Biochemist: The target is phosphinothricin acetyltransferase from Acetanaerobacterium elongatum: MRNDNKAPSQSAKHLLMKAVTIMNIREVGIADIPELTRIYNEGVEDRIATYLTQPQTESTRLAWFLMLPARCKVLAAFDETGRMAGWASLNPVKHSAAPHVFDHISNISVYVARESRGKGIGLALLHALDKTARAQGFTRLELDVFDFNTAAIRLYEKAGFTVAGTYHNRAVYEGKPSNVVFMEKSL

The starting design is a 66-residue minibinder: SKEEFLKKFKKGAKIALKYLQKKNGDEEIREAFSKFGKKLKEKLPNYELELYKKDGEFKFKIKKIQ

Computed backbone of the complex, before any changes:
Amino acid sequence: MRNDNKAPSQSAKHLLMKAVTIMNIREVGIADIPELTRIYNEGVEDRIATYLTQPQTESTRLAWFLMLPARCKVLAAFDETGRMAGWASLNPVKHSAAPHVFDHISNISVYVARESRGKGIGLALLHALDKTARAQGFTRLELDVFDFNTAAIRLYEKAGFTVAGTYHNRAVYEGKPSNVVFMEKSL
Amino acid sequence: SKEEFLKKFKKGAKIALKYLQKKNGDEEIREAFSKFGKKLKEKLPNYELELYKKDGEFKFKIKKIQ
Repeated sequence: MRNDNKAPSQSAKHLLMKAVTIMNIREVGIADIPELTRIYNEGVEDRIATYLTQPQTESTRLAWFLMLPARCKVLAAFDETGRMAGWASLNPVKHSAAPHVFDHISNISVYVARESRGKGIGLALLHALDKTARAQGFTRLELDVFDFNTAAIRLYEKAGFTVAGTYHNRAVYEGKPSNVVFMEKSL
Repeated sequence: SKEEFLKKFKKGAKIALKYLQKKNGDEEIREAFSKFGKKLKEKLPNYELELYKKDGEFKFKIKKIQ
């Protein structure tokens, strides 16, 4: 799920006028988990994490990070003060009966800190994730997003994703059935 | 602090081990914990993660080596 789309909905105008300076985008290490967790929980609180309604602890996020396959990299963008502005991850796609049939695909997640939304961070992370995914042998990226998150959908379209379909009433969120849009991109 | 980091790392590894033991065979669990050990060393080079079995269940401990 993408946080950038909850900032002023006109993030493209900010990019045209002035972009935030990102000092670097690099791989996340375990020392980065506290800031990664904070940003993740902002996404949960702001209803832009697709399925989760409860914040997670740093230990739970660390466990998630530890269990990721080696090729499923996690990247973070840092601002000029050295603070994390956002992060994105490659996640495995698994099939229980045919565990390797999807090894060419990664499902992705993107989160941008509240104070950094609407400043092009999400797009920068998506571009860096493309390069990393190619280097790791992935040929396809996929994601899912609530249909009401139109700013995220626009961001993903700008990053080269296209809508593959909509699963109607796929998720019950806050007691309400919601549609989930599935998006895809060839690398 | 180092102590706070180790406490959180141990808790995270314990959570991960519970998940891995539900769904994986021994060799997958050993491989995963080898990777966890490498990640630990990136932050704390003088520490090692040791995986072992007790009463048919995997357990781990973290040891300072220098």

How does it sit?

Structural biologist: Two binder helices lie against a mostly helical patch. The first covers the target's Ile30 and its helix from Glu58 to Met67, while the second meets target Ile30, Ala31, Phe65 and Leu66. All structures and changes in binding here are computed, not measured.

Biochemist: Take that design as the baseline. Binder Gly12 grazes target Ser59, Leu62, Ala63 and Leu66. What does Gly12 to Leu do?

Structural biologist: Predicted binding is greatly reduced, and no reliable pose emerges. Glycine probably lets the helices approach closely, leaving no room for leucine.

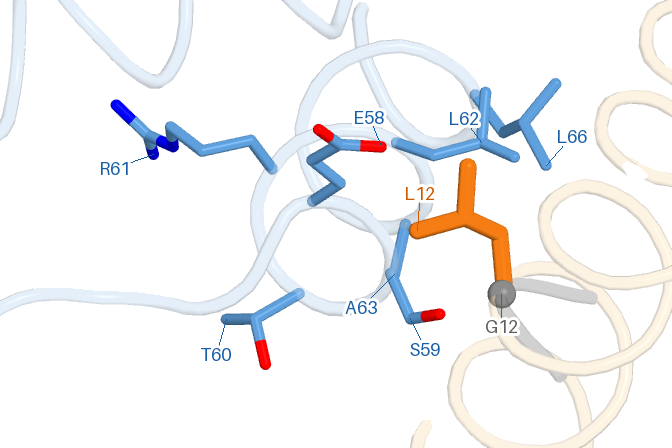
Gly12 to Leu, overlaid on the baseline pose near target Ser59, Leu62, Ala63 and Leu66, with the old residue gray, the new orange and the target blue. These views use one predicted model apiece and draw its polar contacts as dashes; the text goes by what most predictions agree on, which may be fewer bonds.

Biochemist: Now Lys8 to Arg, Lys11 to Arg, Ala16 to Val and Phe36 to Val together. The old residues respectively form a salt bridge with target Glu58 and contact target Ser59, Met67 and Leu66.

Structural biologist: That mutant ranks lower, with an uncertain placement. The arginines keep the charge, while valine suits helices poorly, but no single swap can be blamed.

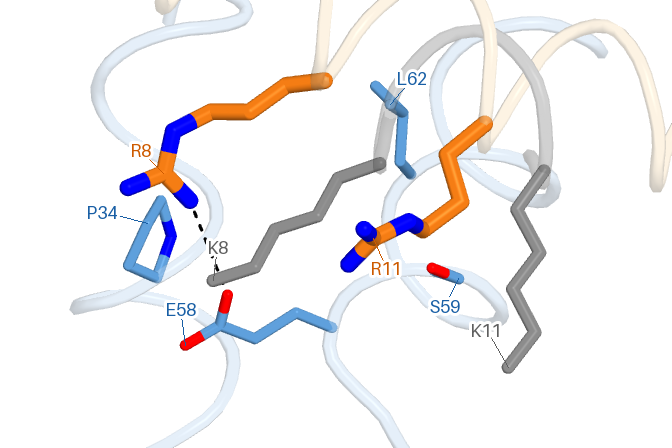
Lys8 to Arg and Lys11 to Arg near target Glu58 and Ser59.

Biochemist: Binder Phe9 packs against target Ile30, Leu62 and Leu66. Ala13 brushes that leucine at 66, Phe36 rests on it, and Lys39 meets target Ile30 and Phe65, hydrogen-bonding to the latter's backbone. What about Phe9 to Lys, Ala13 to Gly, Phe36 to Leu and Lys39 to Glu?

Structural biologist: It comes out far behind in the prediction and has no dependable pose. Putting a charge among hydrophobic side chains could be costly, though the other swaps may contribute.

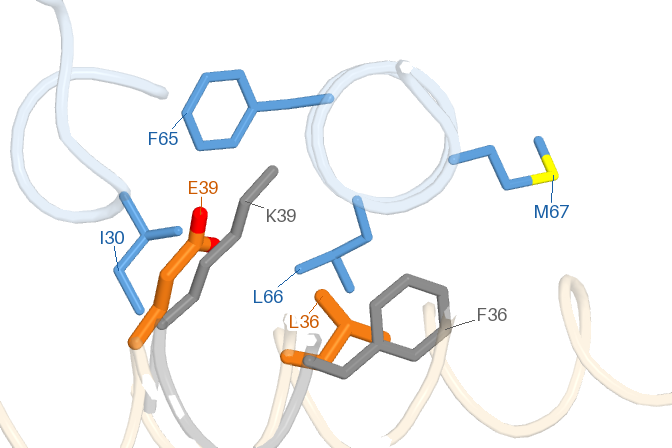
Lys39 to Glu and Phe36 to Leu, overlaid on the baseline pose beside target Ile30, Phe65 and Leu66.

Biochemist: And Phe9 to Ala alone, at that same contact with target Ile30, Leu62 and Leu66?

Structural biologist: Much inferior by the score, with no convincing docking. The ring probably bridges those hydrophobic residues, which a methyl group cannot span.

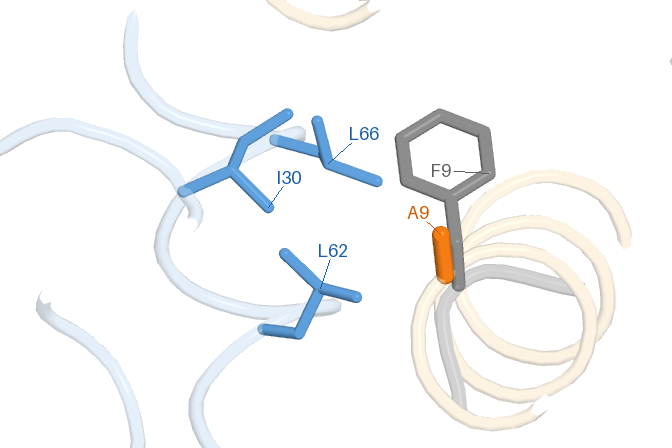
Phe9 to Ala beside target Ile30, Leu62 and Leu66.

Biochemist: Consider Phe5 to His, Phe9 to Tyr, Tyr19 to Phe and Lys39 to Ala. Besides the Phe9 and Lys39 contacts, that involves Phe5 on target Ile30 and Tyr19 on target Met67.

Structural biologist: Predicted binding is reduced, and the pose is unresolved. More polar rings may suit the surface around target Ile30 poorly, but the effects cannot be separated.

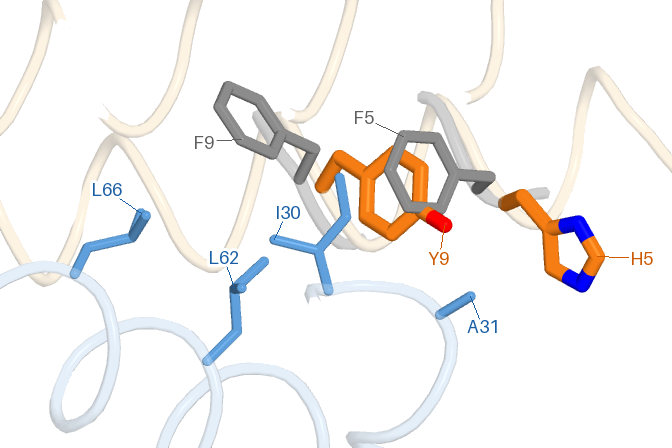
Phe9 to Tyr and Phe5 to His near target Ile30, Ala31, Leu62 and Leu66.

Biochemist: Binder Lys35 only skims target Ala70. How does Lys35 to Pro fare?

Structural biologist: It ranks far lower, without a trustworthy pose. Proline lacks the amide hydrogen needed within a helix, so it may distort the binder's second helix.

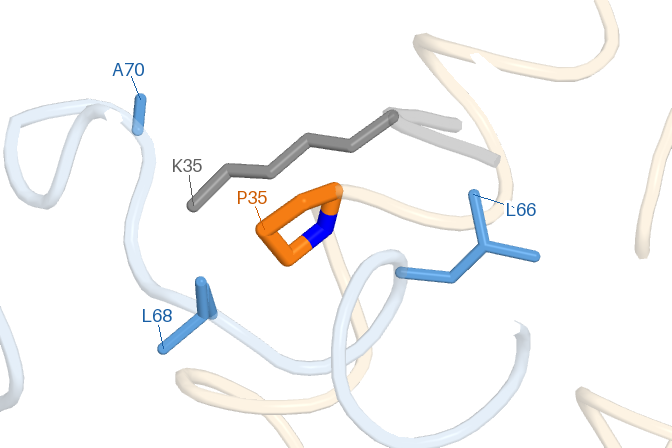
Lys35 to Pro near target Leu66, Leu68 and Ala70.

Biochemist: What about Leu40 to Ala, where the leucine has just a glancing contact with target Ile30?

Structural biologist: The mutant comes out behind in the prediction. Alanine still grazes that isoleucine, and binder Glu42 gains a hydrogen bond to its backbone. These contacts don't explain the loss; perhaps leucine supports the binder's own core.

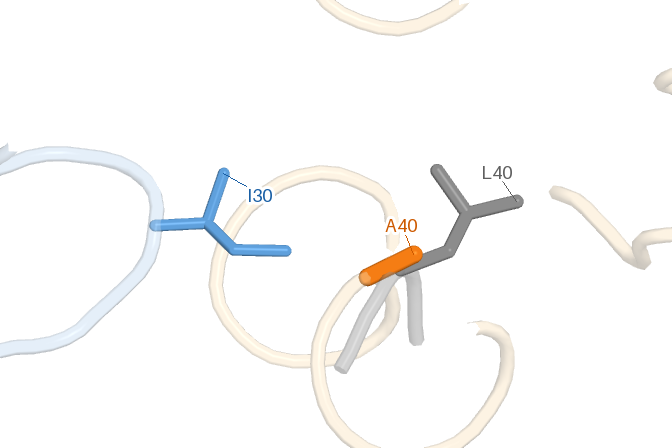
Leu40 to Ala beside target Ile30.

Biochemist: Binder Phe5 leans on target Ile30. Suppose the only swap is Phe5 to Tyr.

Structural biologist: Predicted binding is sharply reduced, and the binder has no clear placement. The added hydroxyl may be hard to accommodate against a nonpolar surface.

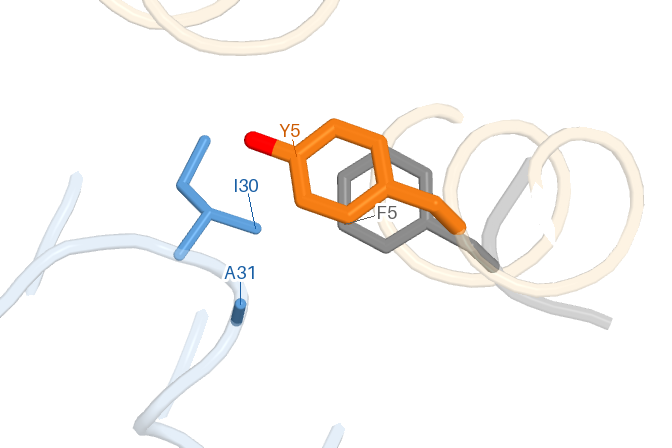
Phe5 to Tyr beside target Ile30 and Ala31.

Biochemist: Next come Gly12 to Phe, Ile15 to Gln, Ala16 to Ile and Lys39 to Ile. Gly12 and Ile15 face target Ser59 and Ala63, Ala16 meets target Met67, and Lys39 lies on target Ile30 and Phe65.

Structural biologist: Together they are far inferior by the score and give no credible pose. Crowding at binder position 12 would fit the leucine result, although this mutant doesn't isolate it.

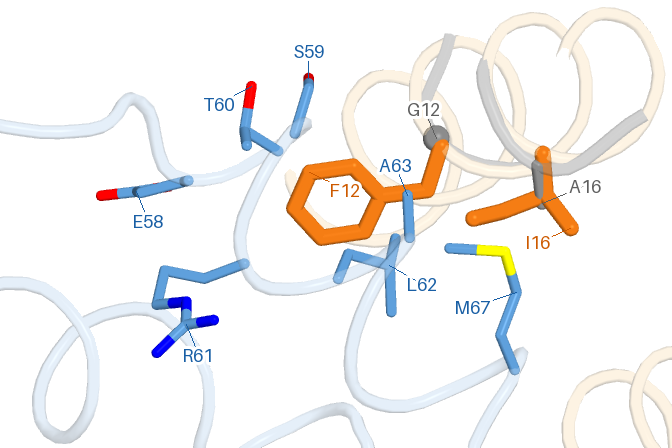
Ala16 to Ile and Gly12 to Phe, overlaid on the baseline pose near target Ser59, Leu62, Ala63 and Met67.

Biochemist: Binder Lys43 rests on target Ala31. What happens with Lys43 to His?

Structural biologist: Predicted binding is greatly improved, and this becomes the baseline. Histidine contacts target Ile30 as well as Ala31, so its flat ring probably covers that nonpolar spot more fully.

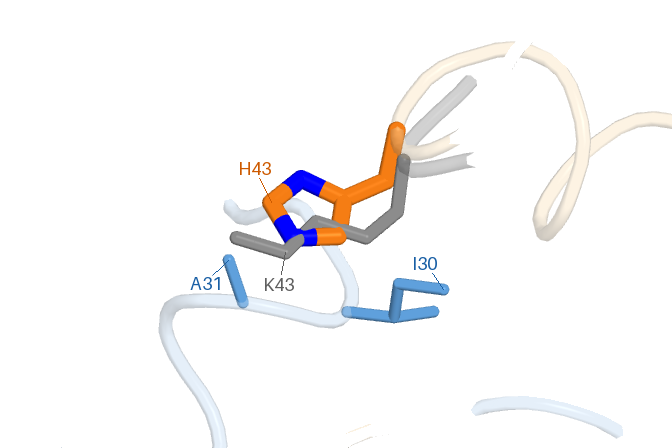
Lys43 to His beside target Ile30 and Ala31.

Biochemist: With His43 in place, Phe5 still sits on target Ile30. How does Phe5 to Tyr do here?

Structural biologist: It ranks far below the new baseline. This time there is a pose: tyrosine meets target Ile30 and Ala31, binder Phe36 gains target Met67, and binder Lys39 gains target Leu66. Added contacts don't account for a loss, but an unsatisfied hydroxyl might.

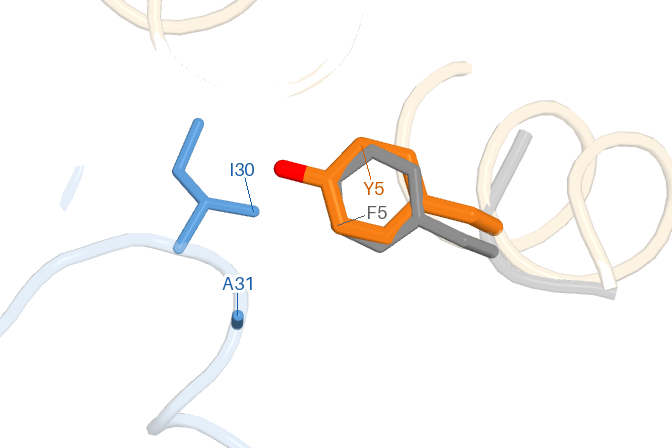
Phe5 to Tyr in the His43 design, beside target Ile30 and Ala31.

Biochemist: Take Lys8 to Asn, Lys11 to Pro, Ala13 to Met and Phe36 to His. Lys8 lies against target Glu58 in a salt bridge, Lys11 touches target Ser59, and Phe36 and, lightly, Ala13 touch target Leu66.

Structural biologist: The prediction puts it far behind, with no settled pose. Proline within the binder's first helix is a plausible cause, though untested alone.

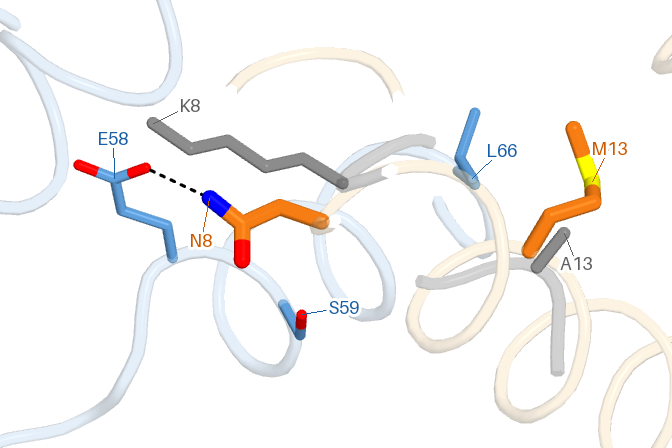
Lys8 to Asn and Ala13 to Met near target Glu58, Ser59 and Leu66.

Biochemist: What of Phe9 to Glu, where the ring lies on target Ile30, Leu62 and Leu66?

Structural biologist: Predicted binding is heavily reduced, and no firm pose appears. Burying a carboxylate there would cost it its water without offering a partner. As with alanine, the ring's packing is probably missed too.

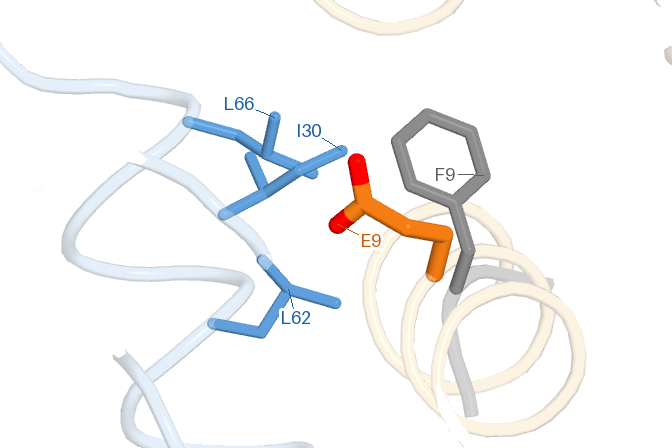
Phe9 to Glu, overlaid on the baseline pose beside target Ile30, Leu62 and Leu66.

Biochemist: And Lys8 to Leu alone, where the lysine packs against target Glu58 and pairs with its charge?

Structural biologist: That is far superior by the score and becomes the baseline, keeping His43. Leucine nestles against target Pro34, Glu58, Ser59 and Leu62. Broader nonpolar packing apparently outweighs a salt bridge, which often contributes little when exposed to water.

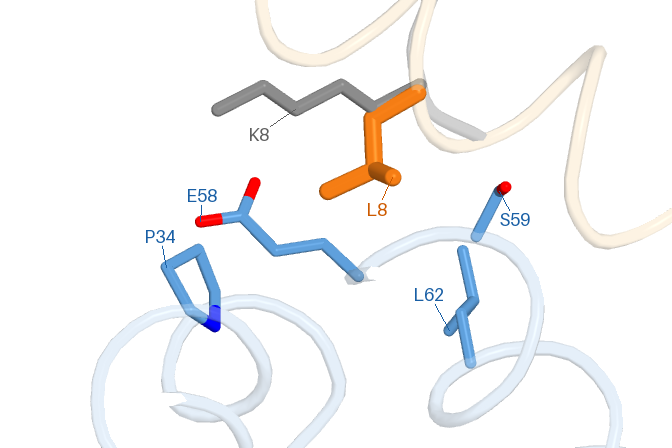
Lys8 to Leu among target Pro34, Glu58, Ser59 and Leu62.

Biochemist: Now Phe5 to Leu, Lys35 to Arg, Phe36 to Ser and His43 to Arg. In this baseline Phe5 contacts target Ile30, Lys35 hydrogen-bonds to the backbone of target Leu68, Phe36 rests on target Leu66, and His43 covers target Ile30 and Ala31.

Structural biologist: The mutant comes out ahead in the prediction, so all four swaps enter the baseline. Leu5 adds target Ala31, and Arg43 retains histidine's contacts. Arg35 keeps the hydrogen bond and also lies along target Pro69 and Ala70. Ser36 hardly reaches target Leu66, and binder Lys39 loses target Ile30. Better coverage of the target's loop may help, but no swap can be credited individually.

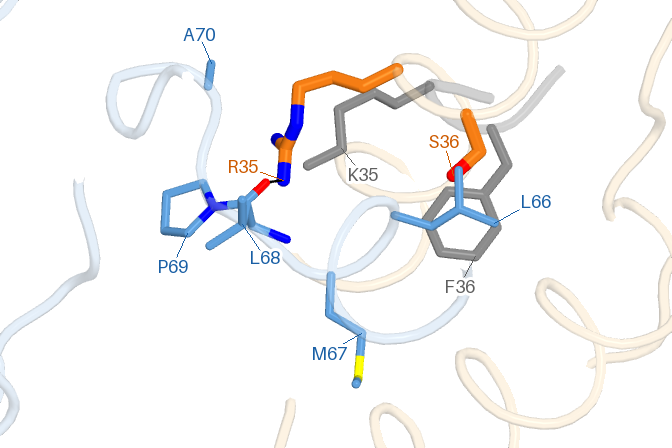
Lys35 to Arg and Phe36 to Ser near target Leu66, Leu68, Pro69 and Ala70.

Biochemist: Binder Lys39 now lies against target Phe65. What does Lys39 to Tyr do?

Structural biologist: Predicted binding is essentially unchanged, so the lysine stays. Tyrosine touches target Ile30 as well as Phe65, and the contacts don't show why that brings no gain.

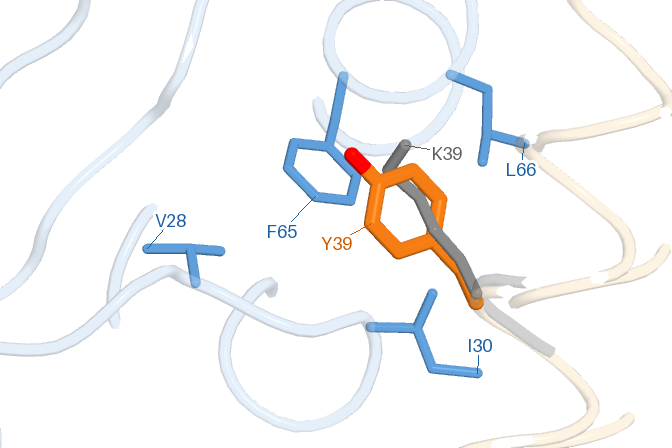
Lys39 to Tyr beside target Ile30 and Phe65.

Biochemist: Which design is best overall?

Structural biologist: The one carrying Leu5, Leu8, Arg35, Ser36 and Arg43. It ranks far above the start, and its interface is predicted with confidence.

Its sequence is: SKEELLKLFKKGAKIALKYLQKKNGDEEIREAFSRSGKKLKERLPNYELELYKKDGEFKFKIKKIQ

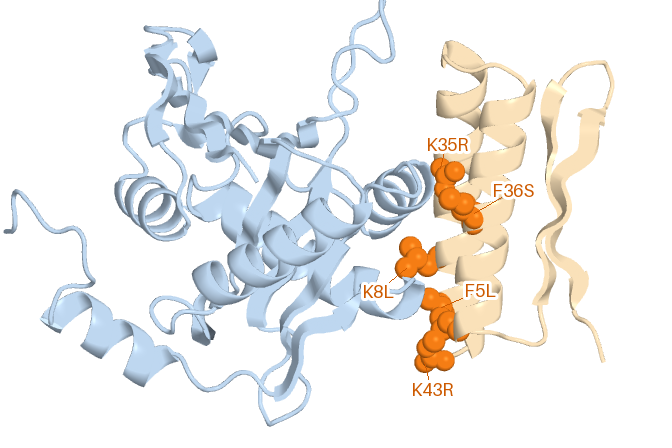
The final complex, with the target pale blue, the binder pale orange and side chains that differ from the start as orange spheres.

Biochemist: So what does this target want from a binder?

Structural biologist: The predictions favor a hydrophobic face on the first helix: Phe9 over target Ile30, Leu62 and Leu66, leucine at 8 reaching target Pro34 and Leu62, and leucine or phenylalanine at 5. Glycine at 12 seems to allow a close fit, with Ile15, Ala16, Tyr19 and Leu20 extending the contact over target Ala63 and Met67.

On the second helix, they favor histidine or arginine at 43 covering target Ile30 and Ala31, and retaining Leu40. Arg35 along the target's loop and Ser36 have support only in combination, while 39 accepts lysine or tyrosine. They argue against bulk at binder position 12, a small or charged residue at 9, tyrosine at 5, and proline within the helices.